Scientist: This site on a bacterial DUF6036 domain-containing protein offers an exposed strand edge and greasy side chains ringed by charges. How does a binder cover the grease without stranding polar groups away from water?

The target is: MKLIQDLREFIELLNSENVQYLVIGGWAYNRYAEPRITGDIDFFINGSAESEILIREVLEKFGFGDVLPPKDRSLFNKKILMLGKPPNRIDLITQIDGVTFDEAWKNREKGELDGLPVYFISVQDLLKNKKAAGRDKDLLDIKMLNRIYSFGGSDL

The starting minibinder is: MRTVYVPDLDIEVEVDEDGYADDFDLDGDDADAVFSLDEDDEVAAYVLFVDDEDVVRDFLERARRRR

This is the structural model for those sequences.
Amino acid sequence: MKLIQDLREFIELLNSENVQYLVIGGWAYNRYAEPRITGDIDFFINGSAESEILIREVLEKFGFGDVLPPKDRSLFNKKILMLGKPPNRIDLITQIDGVTFDEAWKNREKGELDGLPVYFISVQDLLKNKKAAGRDKDLLDIKMLNRIYSFGGSDL
Amino acid sequence: MRTVYVPDLDIEVEVDEDGYADDFDLDGDDADAVFSLDEDDEVAAYVLFVDDEDVVRDFLERARRRR
């Protein structure tokens, strides 16, 4: 998967600041299945106060310092933080269906995007998330992932 | 307070002098945001705070198609 320069810089900052994050959603699906068209990148992040300190540092270094709310207002009062630098957008998500961050972090898979090291949600936790979410596209993704990670031609 | 246009969201938002918008409606979600403006008073960057991923993503997909 090829990365645009802004997204590469963001991931490099996440890594250098030691942020706990997981690639989830369509970009994670594409790691485990045949690639398909997907939207913006989604990062599942730890919603702790410690993580917020690191995320603020990343955002300041990424050029978002002027759009950070005052420090007495948490970045994580809502589940989703969307970073917009038109036309590009990045999603930071602190809660997803079916999986806690601590559980997903424990099960994390090390991989890469365009040669850049990243952490992915595991296929097992991706399946839990899609099953809990239950959207029409998630049902199709579940069927595909089960076919790929089954025993291949077995009597399942 | 001033009104700014956000091209990639195709909306107008009222912001205070620090660029903050609070409790505005984004397709049924109560959103918060902080906007940065460039020298031409156009949006250079923003952070958007939302809870409903599906509602907001459907809204953003419709806005992207209108472009």
């Amino acid at each position: 998967m090829k990365l645009i320069q802004d997204l590469r810089e963001f991931i490099e900052l996440l890594n250098s600041e030691n942020v706990q994050y997981l690639v989830i959603g369509g970009w994670a699906y594409n790691r485990y299945a045949e690639p398909r068209i997907t939207g913006d990148i989604d990062f599942f992040i730890n919603g702790s106060a410690e993580s917020e300190i690191l995320i603020r540092e990343v955002l300041e270094k990424f050029g978002f310092g002027d759009v950070l709310p005052p420090k007495d207002r948490s970045l994580f009062n809502k589940k989703i933080l969307m970073l917009g630098k038109p036309p590009n957008r990045i999603d930071l998500i602190t809660q997803i269906d079916g999986v806690t961050f601590d559980e997903a972090w424990k099960n994390r898979e090390k991989g890469e995007l365009d040669g850049l090291p990243v952490y992915f949600i595991s296929v097992q936790d991706l399946l839990k998330n899609k099953k809990a979410a239950g959207r029409d596209k998630d049902l199709l993704d579940i069927k595909m992932l089960n076919r790929i990670y089954s025993f291949g031609g077995s009597d399942l | 307070m001033r009104t700014v246009y956000v091209p990639d969201l195709d909306i107008e938002v009222e912001v205070d002098e620090d660029g903050y918008a609070d409790d505005f409606d984004l397709d049924g979600d109560d959103a918060d945001a902080v906007f940065s403006l460039d020298e031409d008073d156009e949006v250079a960057a923003y952070v958007l705070f939302v809870d409903d991923e599906d509602v907001v993503r459907d809204f953003l997909e419709r806005a992207r198609r209108r472009r």

Colleague: Its fifth strand pairs with the target's strand from Lys79 to Gly84, while its helix reaches the target's Asp42, Asp91 and Arg135. All structures and outcomes here are computed by a structural model, plausible but never checked by measurement.

Scientist: What about a binder mutant with aspartate 22 to threonine, tyrosine 46 to leucine and valine 50 to asparagine?

Colleague: Predicted binding is greatly reduced, and no reliable complex emerges. In the parent sequence, Asp22 forms a salt bridge with target Arg73, while Tyr46 and Val50 pair with the target's strand. Losing that bridge or putting polar asparagine beside target Ile80 could each hurt.

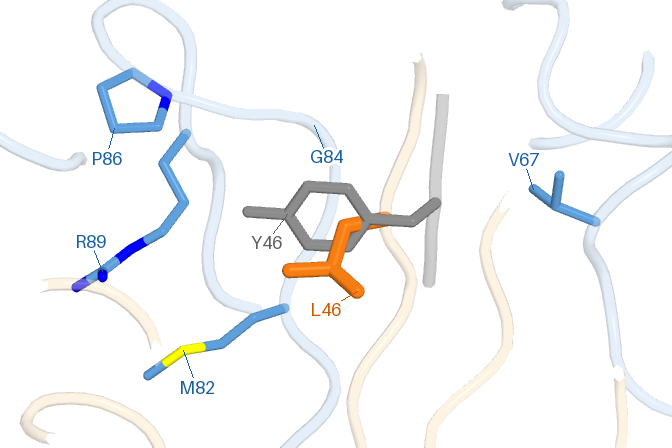
Tyrosine 46 to leucine near target Gly84 and Pro86, with the old side chain gray, the new one orange and target residues blue. Here and below, any dashes link polar atoms that lie close in one sampled model; some don't hold up in repeat predictions, and the text doesn't count them.

Scientist: And valine 34 to proline with valine 56 to alanine?

Colleague: That is predicted to be very damaging, again leaving the pose uncertain. Val34, on the fourth strand, rests against target Val67, and helical Val56 against target Met82. Proline may disrupt the strand, and alanine covers less surface.

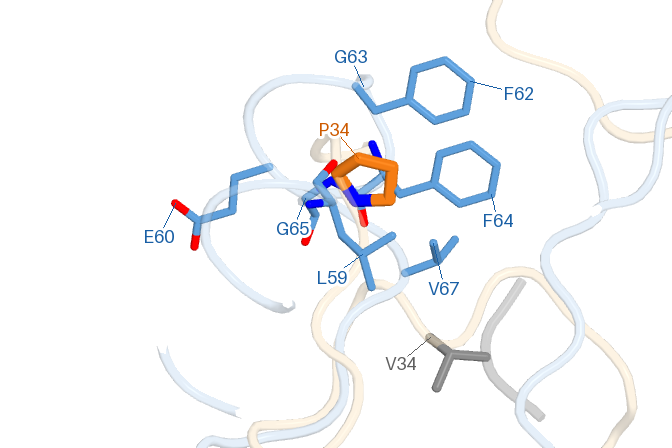
Valine 34 to proline, overlaid on the earlier pose, near target Phe64 and Val67.

Scientist: Alanine 45 to histidine, on the pairing strand?

Colleague: It is predicted to improve binding, and joins the parent sequence. Alanine only grazes the target. Histidine lies against target Phe64 and Val67 and hydrogen-bonds to Asp66 and the Gly63 backbone; binder Ser36 also reaches Asp66. A polar ring seems to suit this half-greasy loop.

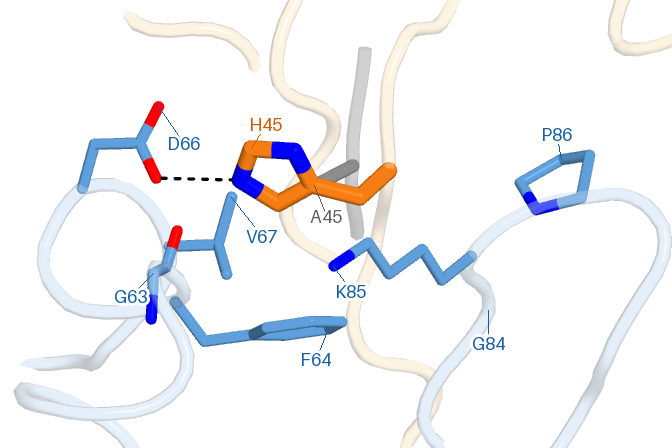
Alanine 45 to histidine beside target Gly63, Phe64, Asp66 and Val67.

Scientist: Further along that strand, valine 47 to arginine?

Colleague: Predicted binding is sharply reduced. Arginine keeps valine's contacts with target Val67 and Leu81 and adds a hydrogen bond to the Val67 backbone. That probably cannot repay placing a charge among hydrophobic side chains.

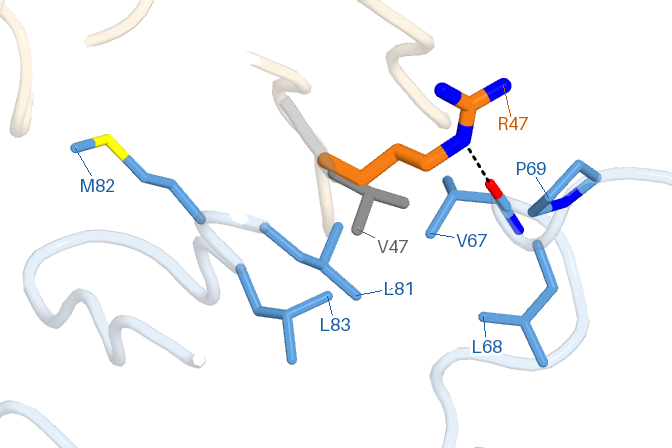
Valine 47 to arginine near target Val67, Leu81 and Leu83.

Scientist: In the helix, aspartate 54 to arginine with leucine 60 to glutamate?

Colleague: The pair is predicted to be tolerated, without gain, so the parent sequence stands. Position 54 loses its salt bridge to target Arg135. Glu60 leaves target Arg89 and hydrogen-bonds to the target's Asp40 backbone, amid acidic groups. New contacts from binder residues 7 to 9 may compensate.

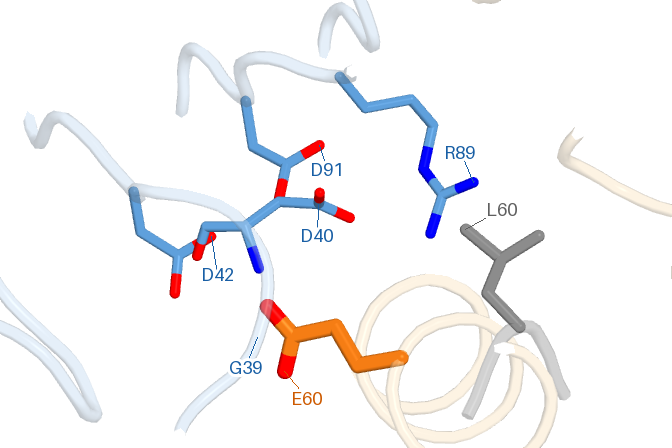
Leucine 60 to glutamate, with the old binder overlaid on the new pose, near target Asp40, Asp42 and Asp91.

Scientist: Aspartate 52 to leucine with aspartate 54 to proline?

Colleague: Predicted binding is essentially unchanged, and neither is kept. Loop position 52 only brushes target Ile80 either way. Proline gives up the bridge to target Arg135, again suggesting that it is dispensable.

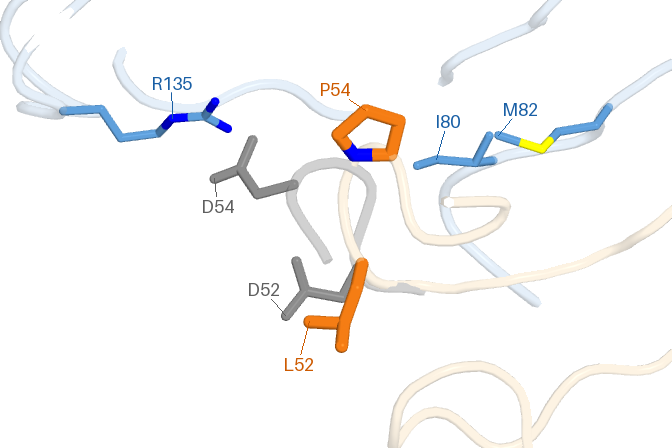
Aspartate 52 to leucine and aspartate 54 to proline, with the old binder overlaid on the new pose, near target Ile80 and Arg135.

Scientist: In an early loop, aspartate 8 to glutamine and leucine 9 to lysine?

Colleague: Together they are predicted to impair binding severely. Asp8's salt bridge to target Arg89 disappears, and Lys9 sets a positive charge near that arginine, likely trading attraction for repulsion. Binder Arg57 also loses its bridges to target Asp42 and Asp91.

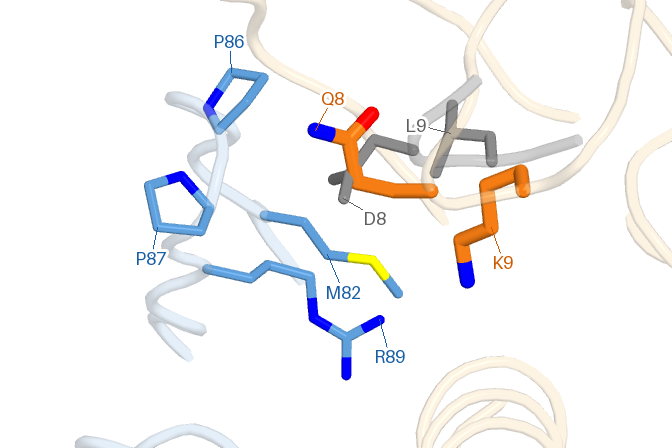
Aspartate 8 to glutamine and leucine 9 to lysine near target Pro86 and Arg89.

Scientist: What of aspartate 8 to valine, glutamate 53 to aspartate and arginine 64 to lysine?

Colleague: This mutant is predicted to be damaging. Val8 loses the bridge to target Arg89, and Lys64 the one to target Asp40. In the helix, Asp53 still sits near the like charge of target Asp91. The lost bridges may be responsible, though no swap is isolated.

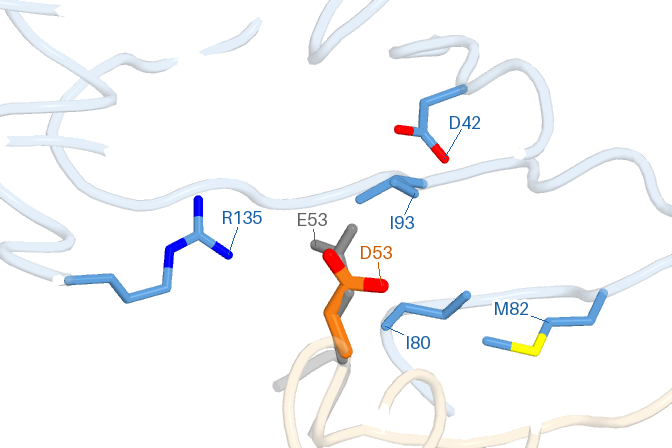
Glutamate 53 to aspartate near target Asp42 and Ile80.

Scientist: Aspartate 32 to glutamate with leucine 48 to tyrosine?

Colleague: Predicted binding is much reduced, although Glu32, on the fourth strand, gains a bridge to target Arg73. Tyr48 retains leucine's backbone pairing and packing with target Met82. Bridges to target Asp40 and Asp42 vanish elsewhere, so the larger ring may displace the binder.

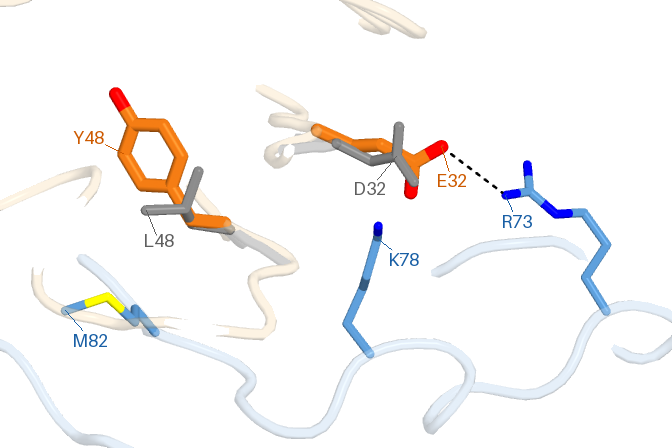
Leucine 48 to tyrosine and aspartate 32 to glutamate, with target Met82, Arg73 and Lys78.

Scientist: Alanine 44 to glycine with glutamate 53 to leucine?

Colleague: These are predicted to be advantageous, and both enter the parent sequence. Strand position 44 scarcely meets target Pro86 in either form. Leu53 keeps the contact with target Ile80 while removing a negative charge near target Asp42 and Asp91. That relief is the likelier cause, though the swaps come together.

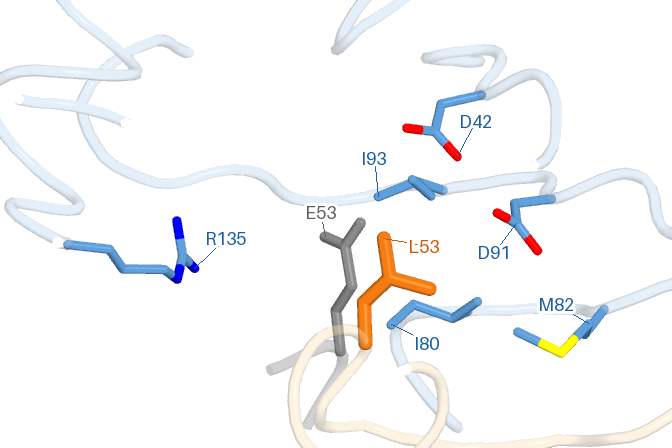
Glutamate 53 to leucine near target Asp42, Ile80 and Asp91.

Scientist: Histidine 45 to alanine with arginine 57 to leucine?

Colleague: The combination is predicted to impair binding. Ala45 still touches target Phe64 but loses the hydrogen bonds to target Gly63 and Asp66. Leu57, in the helix, cannot bridge to target Asp42 and Asp91. Both losses plausibly contribute.

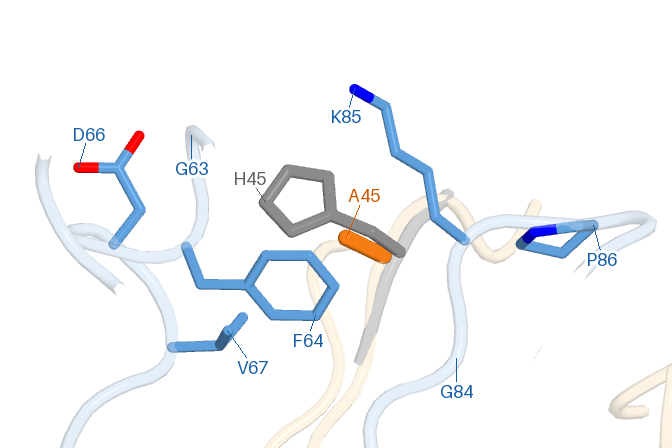
Histidine 45 to alanine beside target Gly63, Phe64 and Asp66.

Scientist: Tyrosine 20 to methionine, alanine 31 to valine and valine 47 to isoleucine?

Colleague: Predicted binding is improved, and all three carry forward. Ile47 extends valine's hydrophobic contacts to target Leu83. Met20, on the third strand, gives up a hydrogen bond to the target's Leu68 backbone and lies against target Pro70 and Arg73. Val31 hardly reaches target Lys78, while binder Asp32 gains a bridge to Arg73. Fuller packing may help, but the credit cannot be divided.

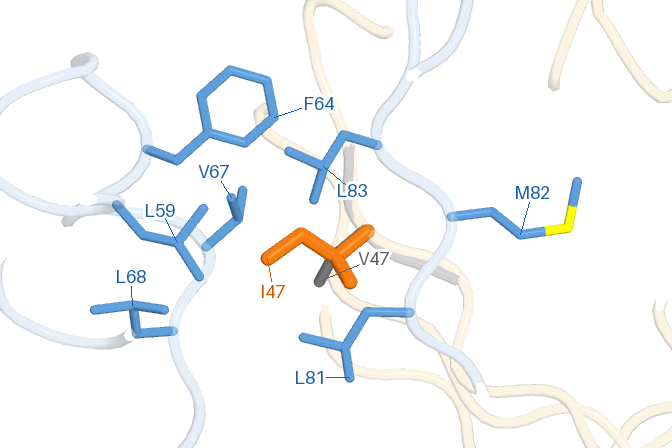
Valine 47 to isoleucine among target Phe64, Val67, Leu81 and Leu83.

Scientist: Arginine 57 to valine, alone?

Colleague: It is predicted to be damaging. Arg57 bridges target Asp40, Asp42 and Asp91, whereas valine makes no lasting contact. This acidic cluster appears to want a long, positive side chain.

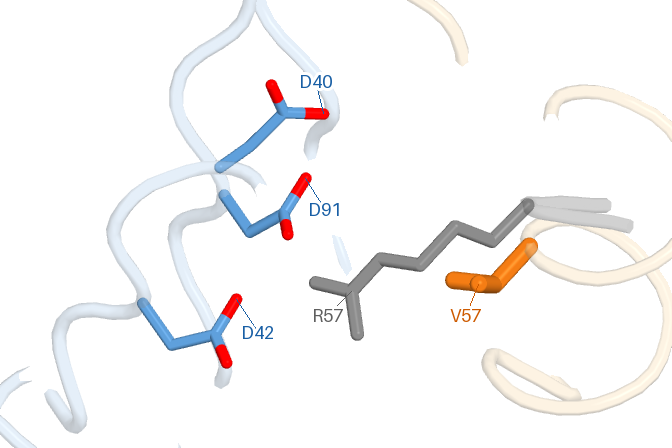
Arginine 57 to valine opposite target Asp40, Asp42 and Asp91.

Scientist: Phenylalanine 35 to aspartate, leucine 48 to glutamate and valine 50 to leucine?

Colleague: Predicted binding is drastically reduced, with no dependable pose. Phe35, on the fourth strand, only skims target Val67, but Leu48 and Val50 pair with the target's strand and cover its Met82 and Ile80. A charge there seems costly, though any of the swaps could contribute.

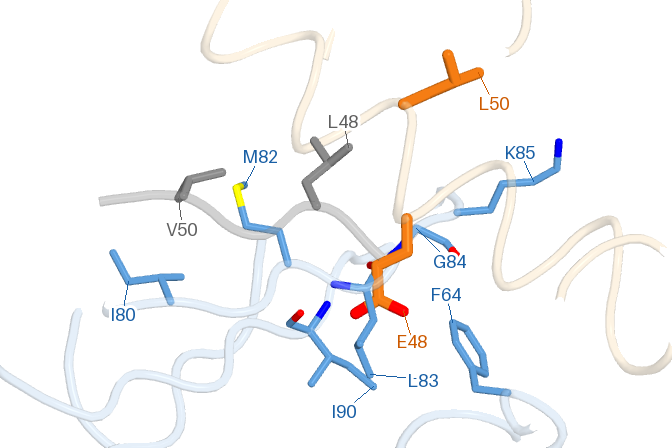
Valine 50 to leucine and leucine 48 to glutamate, overlaid on the earlier pose, near target Ile80 and Met82.

Scientist: Leucine 48 to tryptophan by itself?

Colleague: That is predicted to impair binding heavily. Backbone pairing with target Met82 survives, but the side-chain packing against it is lost. The broad ring probably fits poorly where leucine nestles.

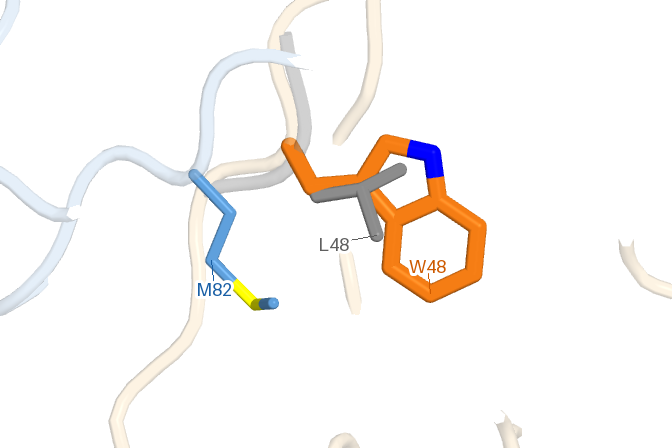
Leucine 48 to tryptophan beside target Met82.

Scientist: Leucine 48 to phenylalanine with leucine 60 to histidine?

Colleague: Predicted binding is reduced. His60 adds hydrogen bonds to target Arg89 and Asp91, and Phe48 still packs against target Met82, yet binder Val50 loses its packing on Ile80 and Met82. A ring at 48 may again disturb the fit, although histidine could share the blame.

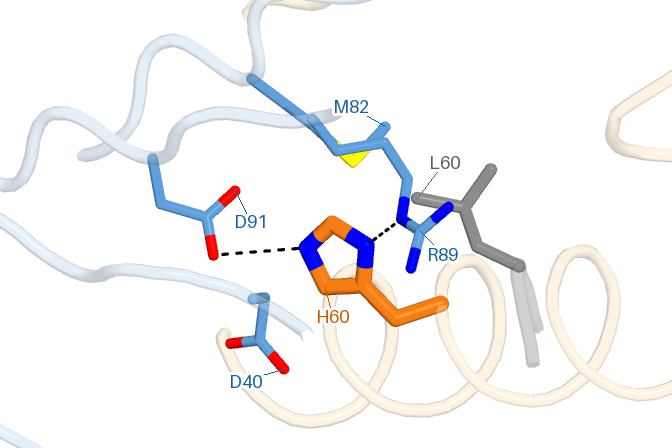
Leucine 60 to histidine, with the old binder overlaid on the new pose, near target Asp40, Arg89 and Asp91.

Scientist: Which design comes out best?

Colleague: The one with Met20, Val31, Gly44, His45, Ile47 and Leu53. Its predicted binding is greatly improved over the start, with a confidently modelled interface.

Its sequence is: MRTVYVPDLDIEVEVDEDGMADDFDLDGDDVDAVFSLDEDDEVGHYILFVDDLDVVRDFLERARRRR

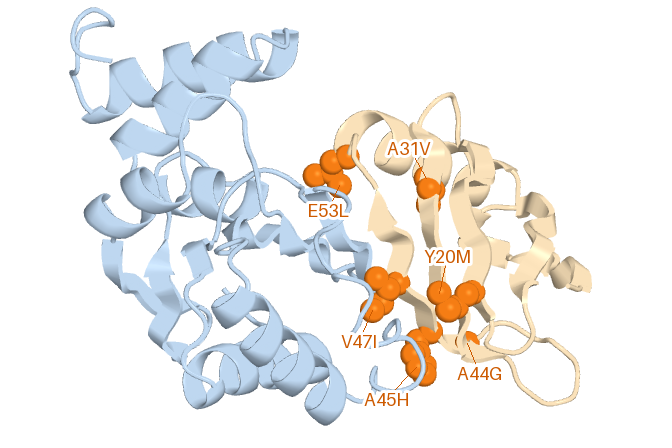
The final complex, with the target pale blue, the binder pale orange and changed side chains as orange spheres.

Scientist: So what does this target want?

Colleague: The predictions favor a paired strand at binder positions 46 to 50, with aliphatic side chains at 47, 48 and 50 covering target Ile80 to Leu83. Around it, they favor histidine at 45 by target Asp66, arginine at 57 facing the aspartate cluster and, less certainly, leucine at 53 and aspartate at 8 opposite target Arg89. Position 54 seems permissive. They disfavor charge in the greasy center and aromatic rings at 48, and possibly proline at 34 or lysine at 9.